Designing a nanobody against UPF0102 protein GX402_05815

How can a binder cover a surface that is both oily and positively charged? The site on this target, UPF0102 protein GX402_05815 from a Bacteroidales bacterium, combines a helix that mixes hydrophobic residues and lysines with a proline-rich loop leading into a strand. Nonpolar groups gain from burial, while charges and backbone groups need water or a polar partner.

Target sequence: MFKNTNKEIGDLGEKIAGKYLISKGYEIVGQNIRWKKYEIDLIIKKDDWLIFVEVKTRKMGAYIPAIESINKNKLQAMSNFADNYIKEIDWNGNIRFDAVIISYSYLTPPIIKHIENLSIE

Starting nanobody: QVQLQESGGGLVQAGGSLRLSCKASGITVSDYIMTWYRQAPGKERELVALIFPNGSTITVDSVKGRFTISRDNVQNTVYLEMNNLKPEDTAVYYCNALDPDTNEFYWGQGTQVTVSS

The predicted pose of the binder on its target:
Amino acid sequence: MFKNTNKEIGDLGEKIAGKYLISKGYEIVGQNIRWKKYEIDLIIKKDDWLIFVEVKTRKMGAYIPAIESINKNKLQAMSNFADNYIKEIDWNGNIRFDAVIISYSYLTPPIIKHIENLSIE
Amino acid sequence: QVQLQESGGGLVQAGGSLRLSCKASGITVSDYIMTWYRQAPGKERELVALIFPNGSTITVDSVKGRFTISRDNVQNTVYLEMNNLKPEDTAVYYCNALDPDTNEFYWGQGTQVTVSS
Repeated sequence: MFKNTNKEIGDLGEKIAGKYLISKGYEIVGQNIRWKKYEIDLIIKKDDWLIFVEVKTRKMGAYIPAIESINKNKLQAMSNFADNYIKEIDWNGNIRFDAVIISYSYLTPPIIKHIENLSIE
Repeated sequence: QVQLQESGGGLVQAGGSLRLSCKASGITVSDYIMTWYRQAPGKERELVALIFPNGSTITVDSVKGRFTISRDNVQNTVYLEMNNLKPEDTAVYYCNALDPDTNEFYWGQGTQVTVSS
């Protein structure tokens, strides 16, 4: 009853990430969109940028590697999705891949970290 | 220094309503992610609702449609309007302010809400 499920925590984290990004001036243009076996948590836009976002929800206090990045396979999957998506909407501007990390605890509010411009390395 | 003072708690019968207030000093509430939490006896503290600097809100599913978070920037105060209260809403309610840029945060002292059947 008091303990949230992993799905509920993940769903709340995605809502927090979306509202946070809107508060920072981004427009949400897609949520939980699938193409073939690929899925993108959020697609946002600002100025001439179309941005594909991975949302991760993590428990505070677990070891978090010094690198706050998406693994190579996930970034490639995001890129494959993006290639199809930009073709479908005839996007000619810039694209970027970001992550939003939501770190939760029963002792702190959800801590929000926005990592812009992900790279494989 | 930063202070968050909750008020408006009390004893109410099931089906009733309360409005909690969180008056802030030392910060401007519209610069912060303001959150209401609650903690029932013997349970962990749980998130209830948030309001972002731009005014957008999130309310958790267990209280959606019954609770509403809002803000008065002139009075520097955040509210939790609670309607159709149930015994399971009995808890100490805490206000929290989170700086979304630095992740610095502050807690209030809490206000008790008791819902009798």

All structures here are modelled, and every effect on binding is a computer's judgment of the interface, not a measurement. Residues are numbered sequentially along each chain, not by an antibody scheme. Each step is compared with the baseline, the best design so far.

1. What does N96M do in the binder's CDR3? It gives a predicted loss. Methionine lies against target P109, as asparagine does, but binder L47 loses contact with target P110. The longer side chain may disturb how the proline loop sits.

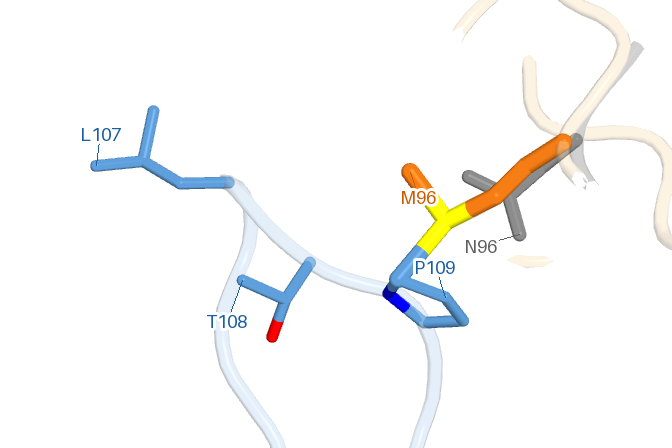
N96M beside target L107, T108 and P109, with the old side chain gray, the new one orange and target residues blue. Only one of the repeated predictions is pictured each time, with dashes for its possible hydrogen bonds; the text counts only contacts that most of the models share.

2. How do T57E in CDR2 and D101E in CDR3 fare together? Computed binding is about the same, and the baseline stays. Binder position 57 only grazes target K19 with either side chain. E101 gives up the aspartate's salt bridge to target K24, which hints that this bridge matters little.

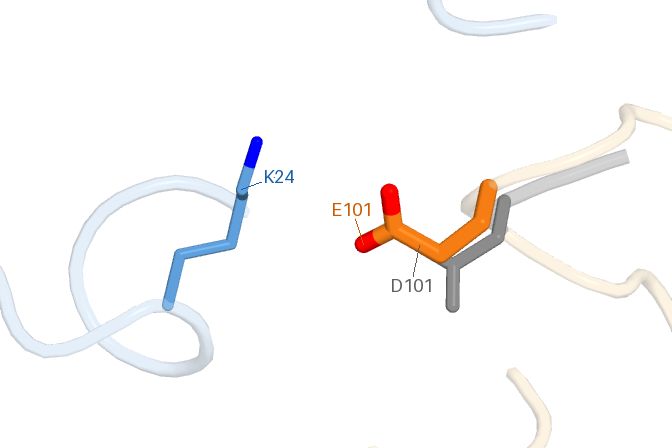
D101E with target K24.

3. What happens with N96Y? Computed binding goes down. Tyrosine keeps the contact with target P109 and hydrogen bonds to the backbone of P110, and binder E44 gains a salt bridge to target K59. However, binder L98 leaves target P109, F105 leaves T108, and W107 loses its hydrogen bond to the backbone of L107. The ring seems to make its contacts at its neighbors' expense.

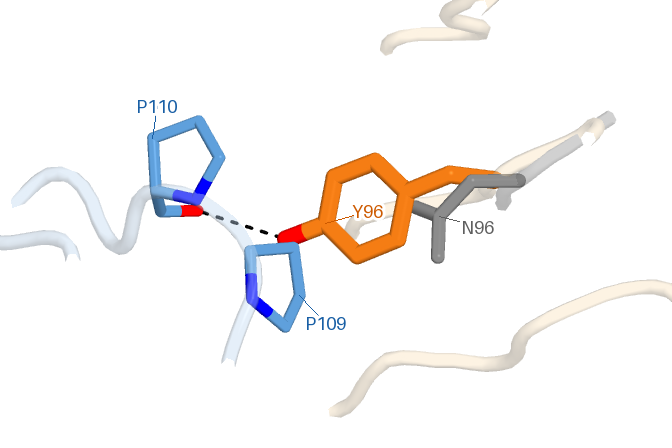
N96Y with target P109 and P110.

4. Where does F52D, in CDR2, lead? To a large predicted loss. The binder's phenylalanine rests on I16, K19 and Y20 of the target helix, whereas the aspartate variant cannot be placed reliably. Even with a lysine nearby, a small charged group is probably a poor substitute for a ring covering nonpolar surface.

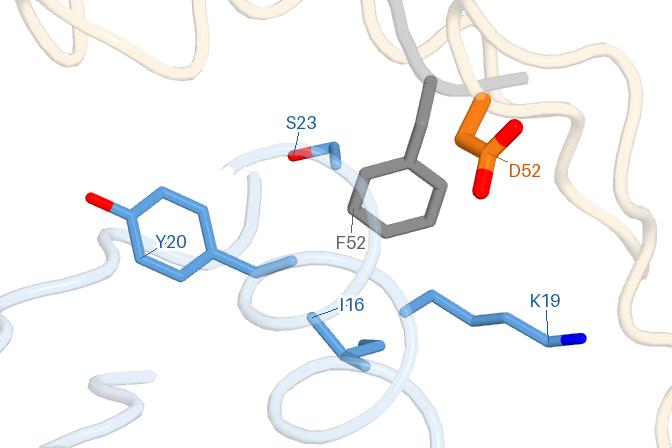
F52D with target I16, K19, Y20 and S23.

5. What about F105V in CDR3? It is computed to be strongly unfavorable. Binder F105 covers target T108 and P109, and with valine no dependable complex emerges. Valine is hydrophobic too, but it likely lacks the reach and flat face that suit a proline.

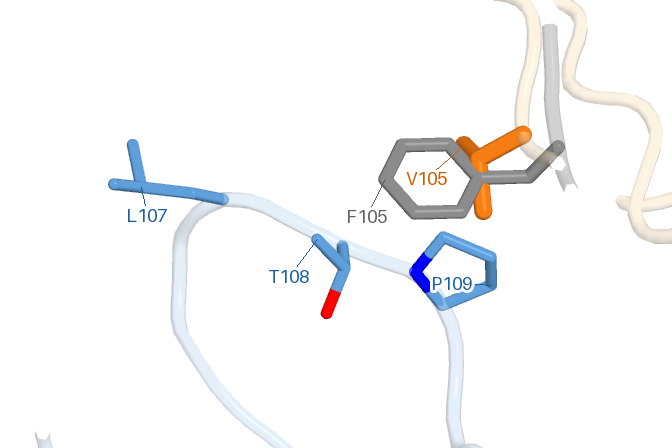
F105V with target L107, T108 and P109.

6. What comes of pairing N54Q with S56V in CDR2? The result is a poorer predicted binder. Q54 retains the contact with target S23 and adds hydrogen bonds to it, including to its backbone. V56 settles against target K19, which serine only brushes, and binder L50 reaches target I16. These added contacts do not explain the loss, and neither change can be singled out.

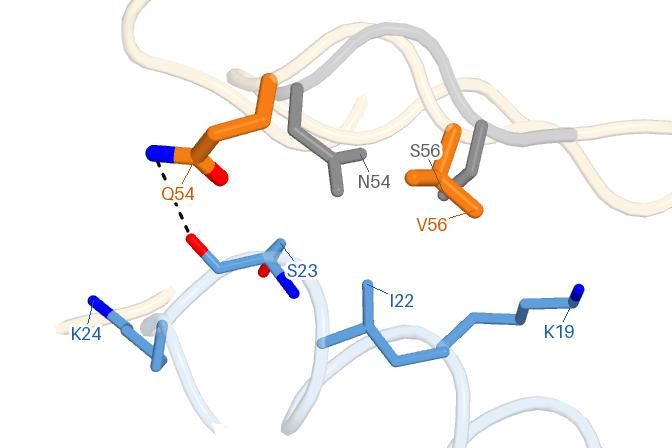
N54Q and S56V with target K19, I22, S23 and K24.

7. How does S56D with D101N compare? The pair brings a predicted gain and becomes the baseline. D56 lies against target K19 and forms a salt bridge with it, while N101 replaces the salt bridge to target K24 with a hydrogen bond. In effect, a negative charge moves from one lysine to another. That may be a better place for it, though this step cannot separate the two changes.

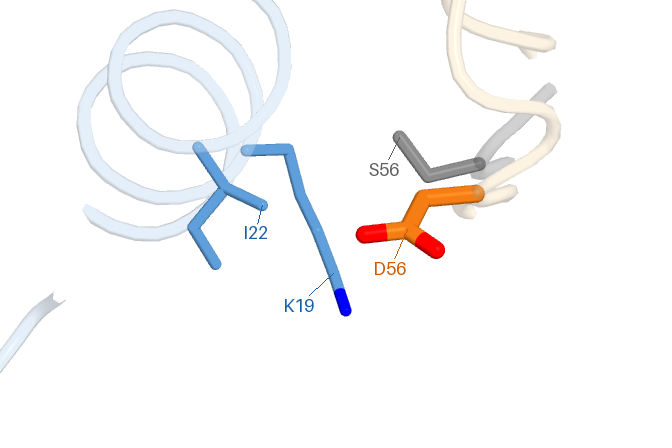
S56D with target K19 and I22.

8. What follows from I33V in CDR1 together with N96F? Computed binding falls sharply. In the baseline, binder I33 is at the fringe of target I112 and N96 meets target P109, but the variant has no trustworthy bound arrangement. Crowding at position 96 would fit the earlier steps, although I33V may contribute.

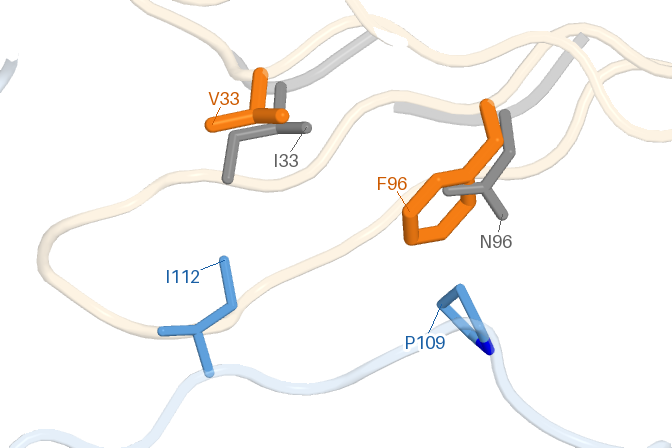
N96F and I33V with target P109 and I112.

9. Does N101E make a difference? It is predicted to be harmless but no improvement, so the binder keeps N101. The hydrogen bond to target K24 gives way to a glancing contact. As in step 2, a close tie to this lysine appears dispensable.

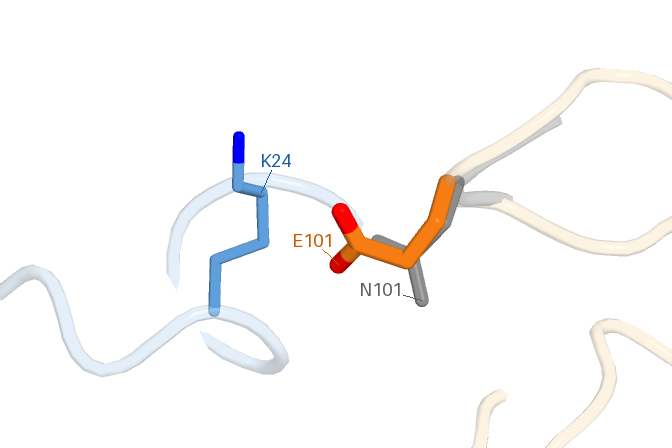
N101E with target K24.

10. What is the effect of L98Y in CDR3? It is predicted to be helpful and joins the baseline. Leucine contacts target P109, while tyrosine also extends over I111 and I112 and hydrogen bonds to the backbone of I112. A ring with a polar tip plausibly suits a strand offering both oily side chains and backbone groups. Elsewhere, binder L50 meets target I16 and binder D61 forms a salt bridge with target K15, while binder Y37, N101 and N103 lose their contacts with target P109, K24 and I111, respectively.

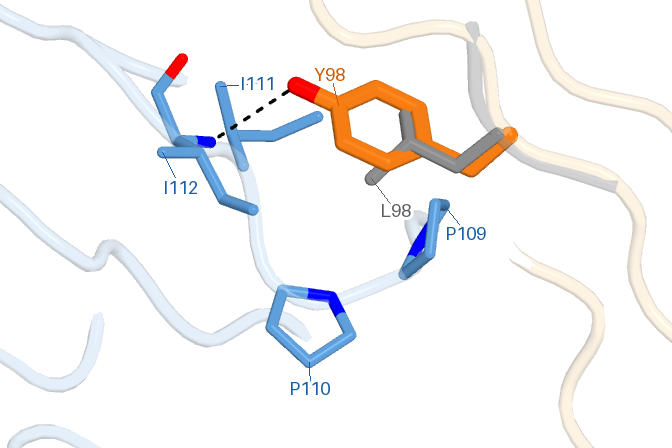
L98Y with target P109, P110, I111 and I112.

11. How does the design respond to I58W in CDR2? With a large predicted loss. Isoleucine fits against target K15, I16 and K19, but tryptophan rests on L12 instead. Binder L47 loses target L12 and P110, binder L50 shifts from target I16 to L12, and binder D61 comes near the like charge of target E8. The bulky ring apparently pushes the helix out of register.

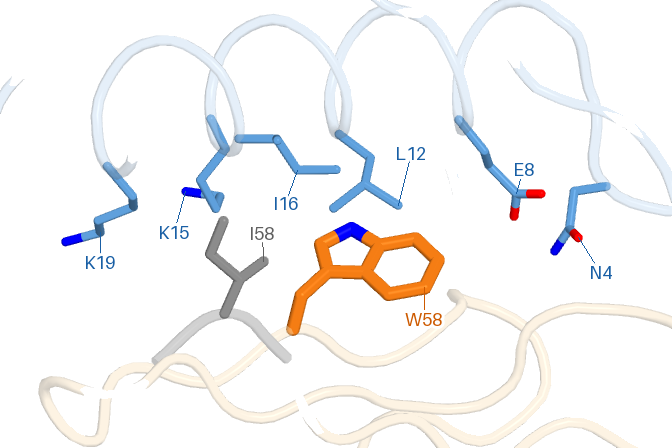
I58W with target N4, E8, L12, K15, I16 and K19.

12. And the reversion D56S? Computed binding goes down. In this baseline the aspartate lies against target K19, though without a clear salt bridge, and serine hardly reaches it. Binder L47 and L50 also lose target L12 and I16. Made alone, this change shows that D56 contributes in the model, perhaps by steadying CDR2 on the helix.

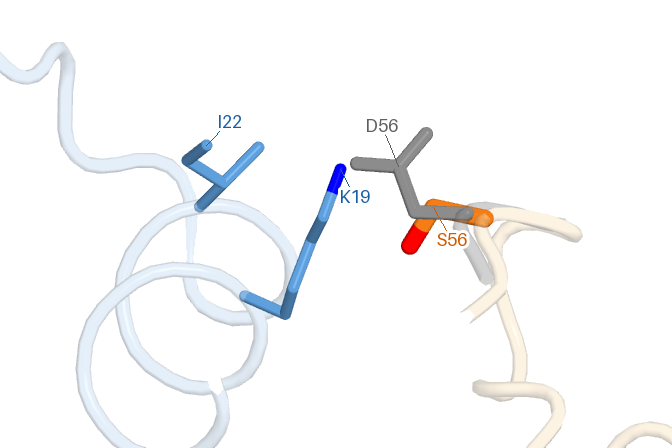
D56S with target K19 and I22.

13. What do D56N and P100L do together? They are predicted to be very harmful. Binder D56 and P100 normally meet target K19 and Y20, but the variant yields no reliable complex. Removing the charge could matter, as could losing proline's restraint on CDR3, and the step cannot tell these apart.

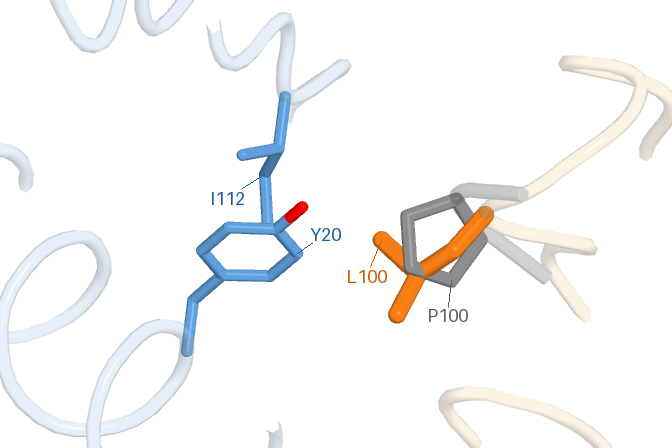
P100L with target Y20 and I112.

14. How does F52L with F105D turn out? It makes a far poorer predicted binder. The binder loses both the ring on target I16, K19 and Y20 and the ring on T108 and P109, and its position becomes uncertain. This agrees with steps 4 and 5, but does not reveal whether leucine alone would serve at 52.

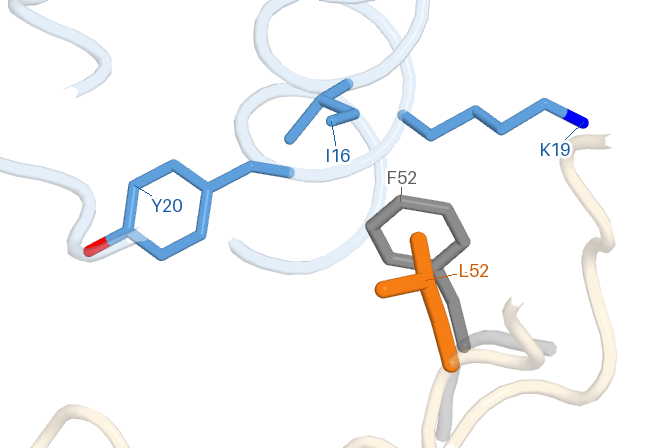
F52L with target I16, K19 and Y20.

15. What results from Y98V and P100S in CDR3? The combination is computed to be unfavorable. V98 keeps target P109 but loses I111, I112 and the backbone hydrogen bond. S100 still touches target Y20 and adds a hydrogen bond to K24. The binder's Y37, N101 and N103 contacts return, while its L47 and L50 leave target L12 and I16. Much of step 10 is undone, which points to the missing tyrosine without clearing P100S.

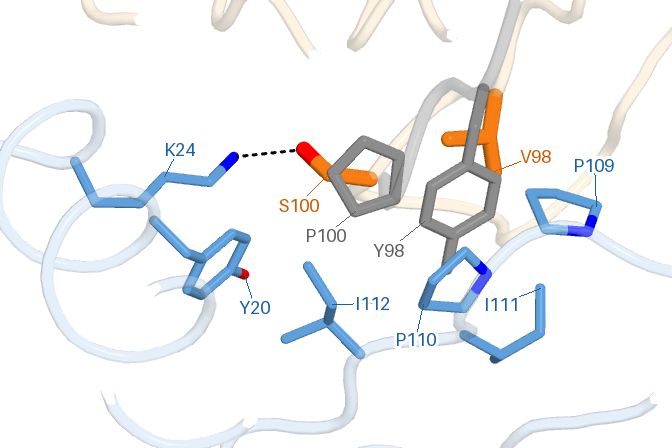
Y98V and P100S with target Y20, K24, P109, P110, I111 and I112.

16. What does N96Y do now that the binder carries Y98? The predicted loss is large. Y96 still contacts target P109, this time without a hydrogen bond to P110. Binder Y37 regains target P109 and binder K64 moves away from the like charge of target K15, but binder L47 and L50 lose target L12 and I16. Again, bulk at 96 seems to unsettle the surrounding fit.

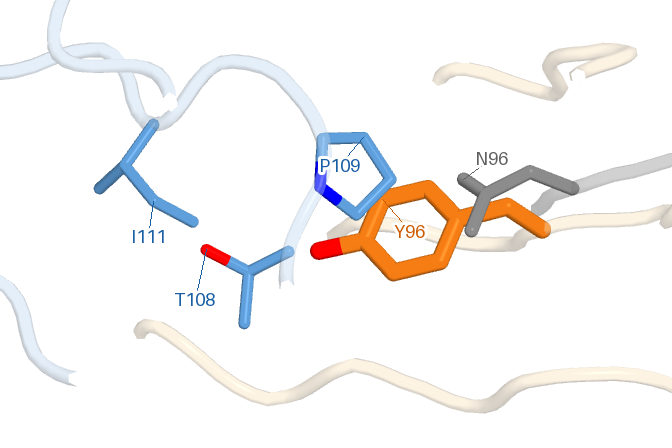
N96Y with target T108, P109 and I111.

The best design is the one from step 10, carrying S56D, L98Y and D101N. It is a better predicted binder than the start, and its interface is modelled with moderate confidence.

Final nanobody: QVQLQESGGGLVQAGGSLRLSCKASGITVSDYIMTWYRQAPGKERELVALIFPNGDTITVDSVKGRFTISRDNVQNTVYLEMNNLKPEDTAVYYCNAYDPNTNEFYWGQGTQVTVSS

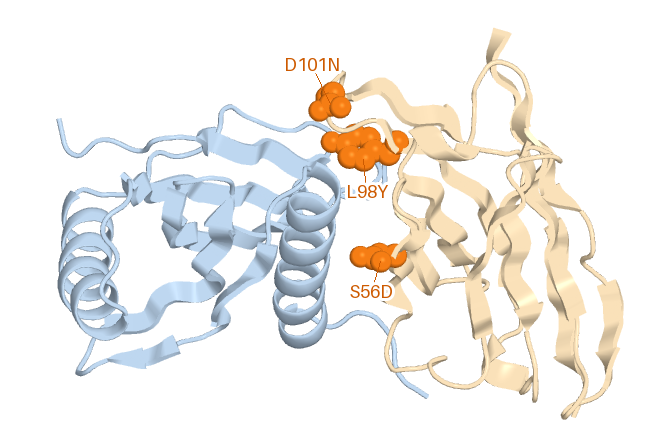
The final complex, with the target pale blue, the binder pale orange and side chains that differ from the start as orange spheres.

What does this target want from a binder? On its helix, the predictions favor an aromatic ring at binder position 52 over target I16, K19 and Y20, a compact hydrophobic residue at 58 against K15, I16 and K19, and aspartate at 56 beside K19. Binder L47 and L50 complete this cover at target L12 and I16. On the loop and strand, they favor phenylalanine at 105 over target T108 and P109, tyrosine at 98 reaching I111 and I112, and the small asparagine at 96. Proline at binder position 100 is the cautious choice, though it is never changed alone, while 101 appears to tolerate different polar residues.

The predictions argue against bulk at binder positions 58 and 96, against small or charged replacements for the rings at 52 and 105, and against adding hydrogen bonds at the cost of existing nonpolar contacts.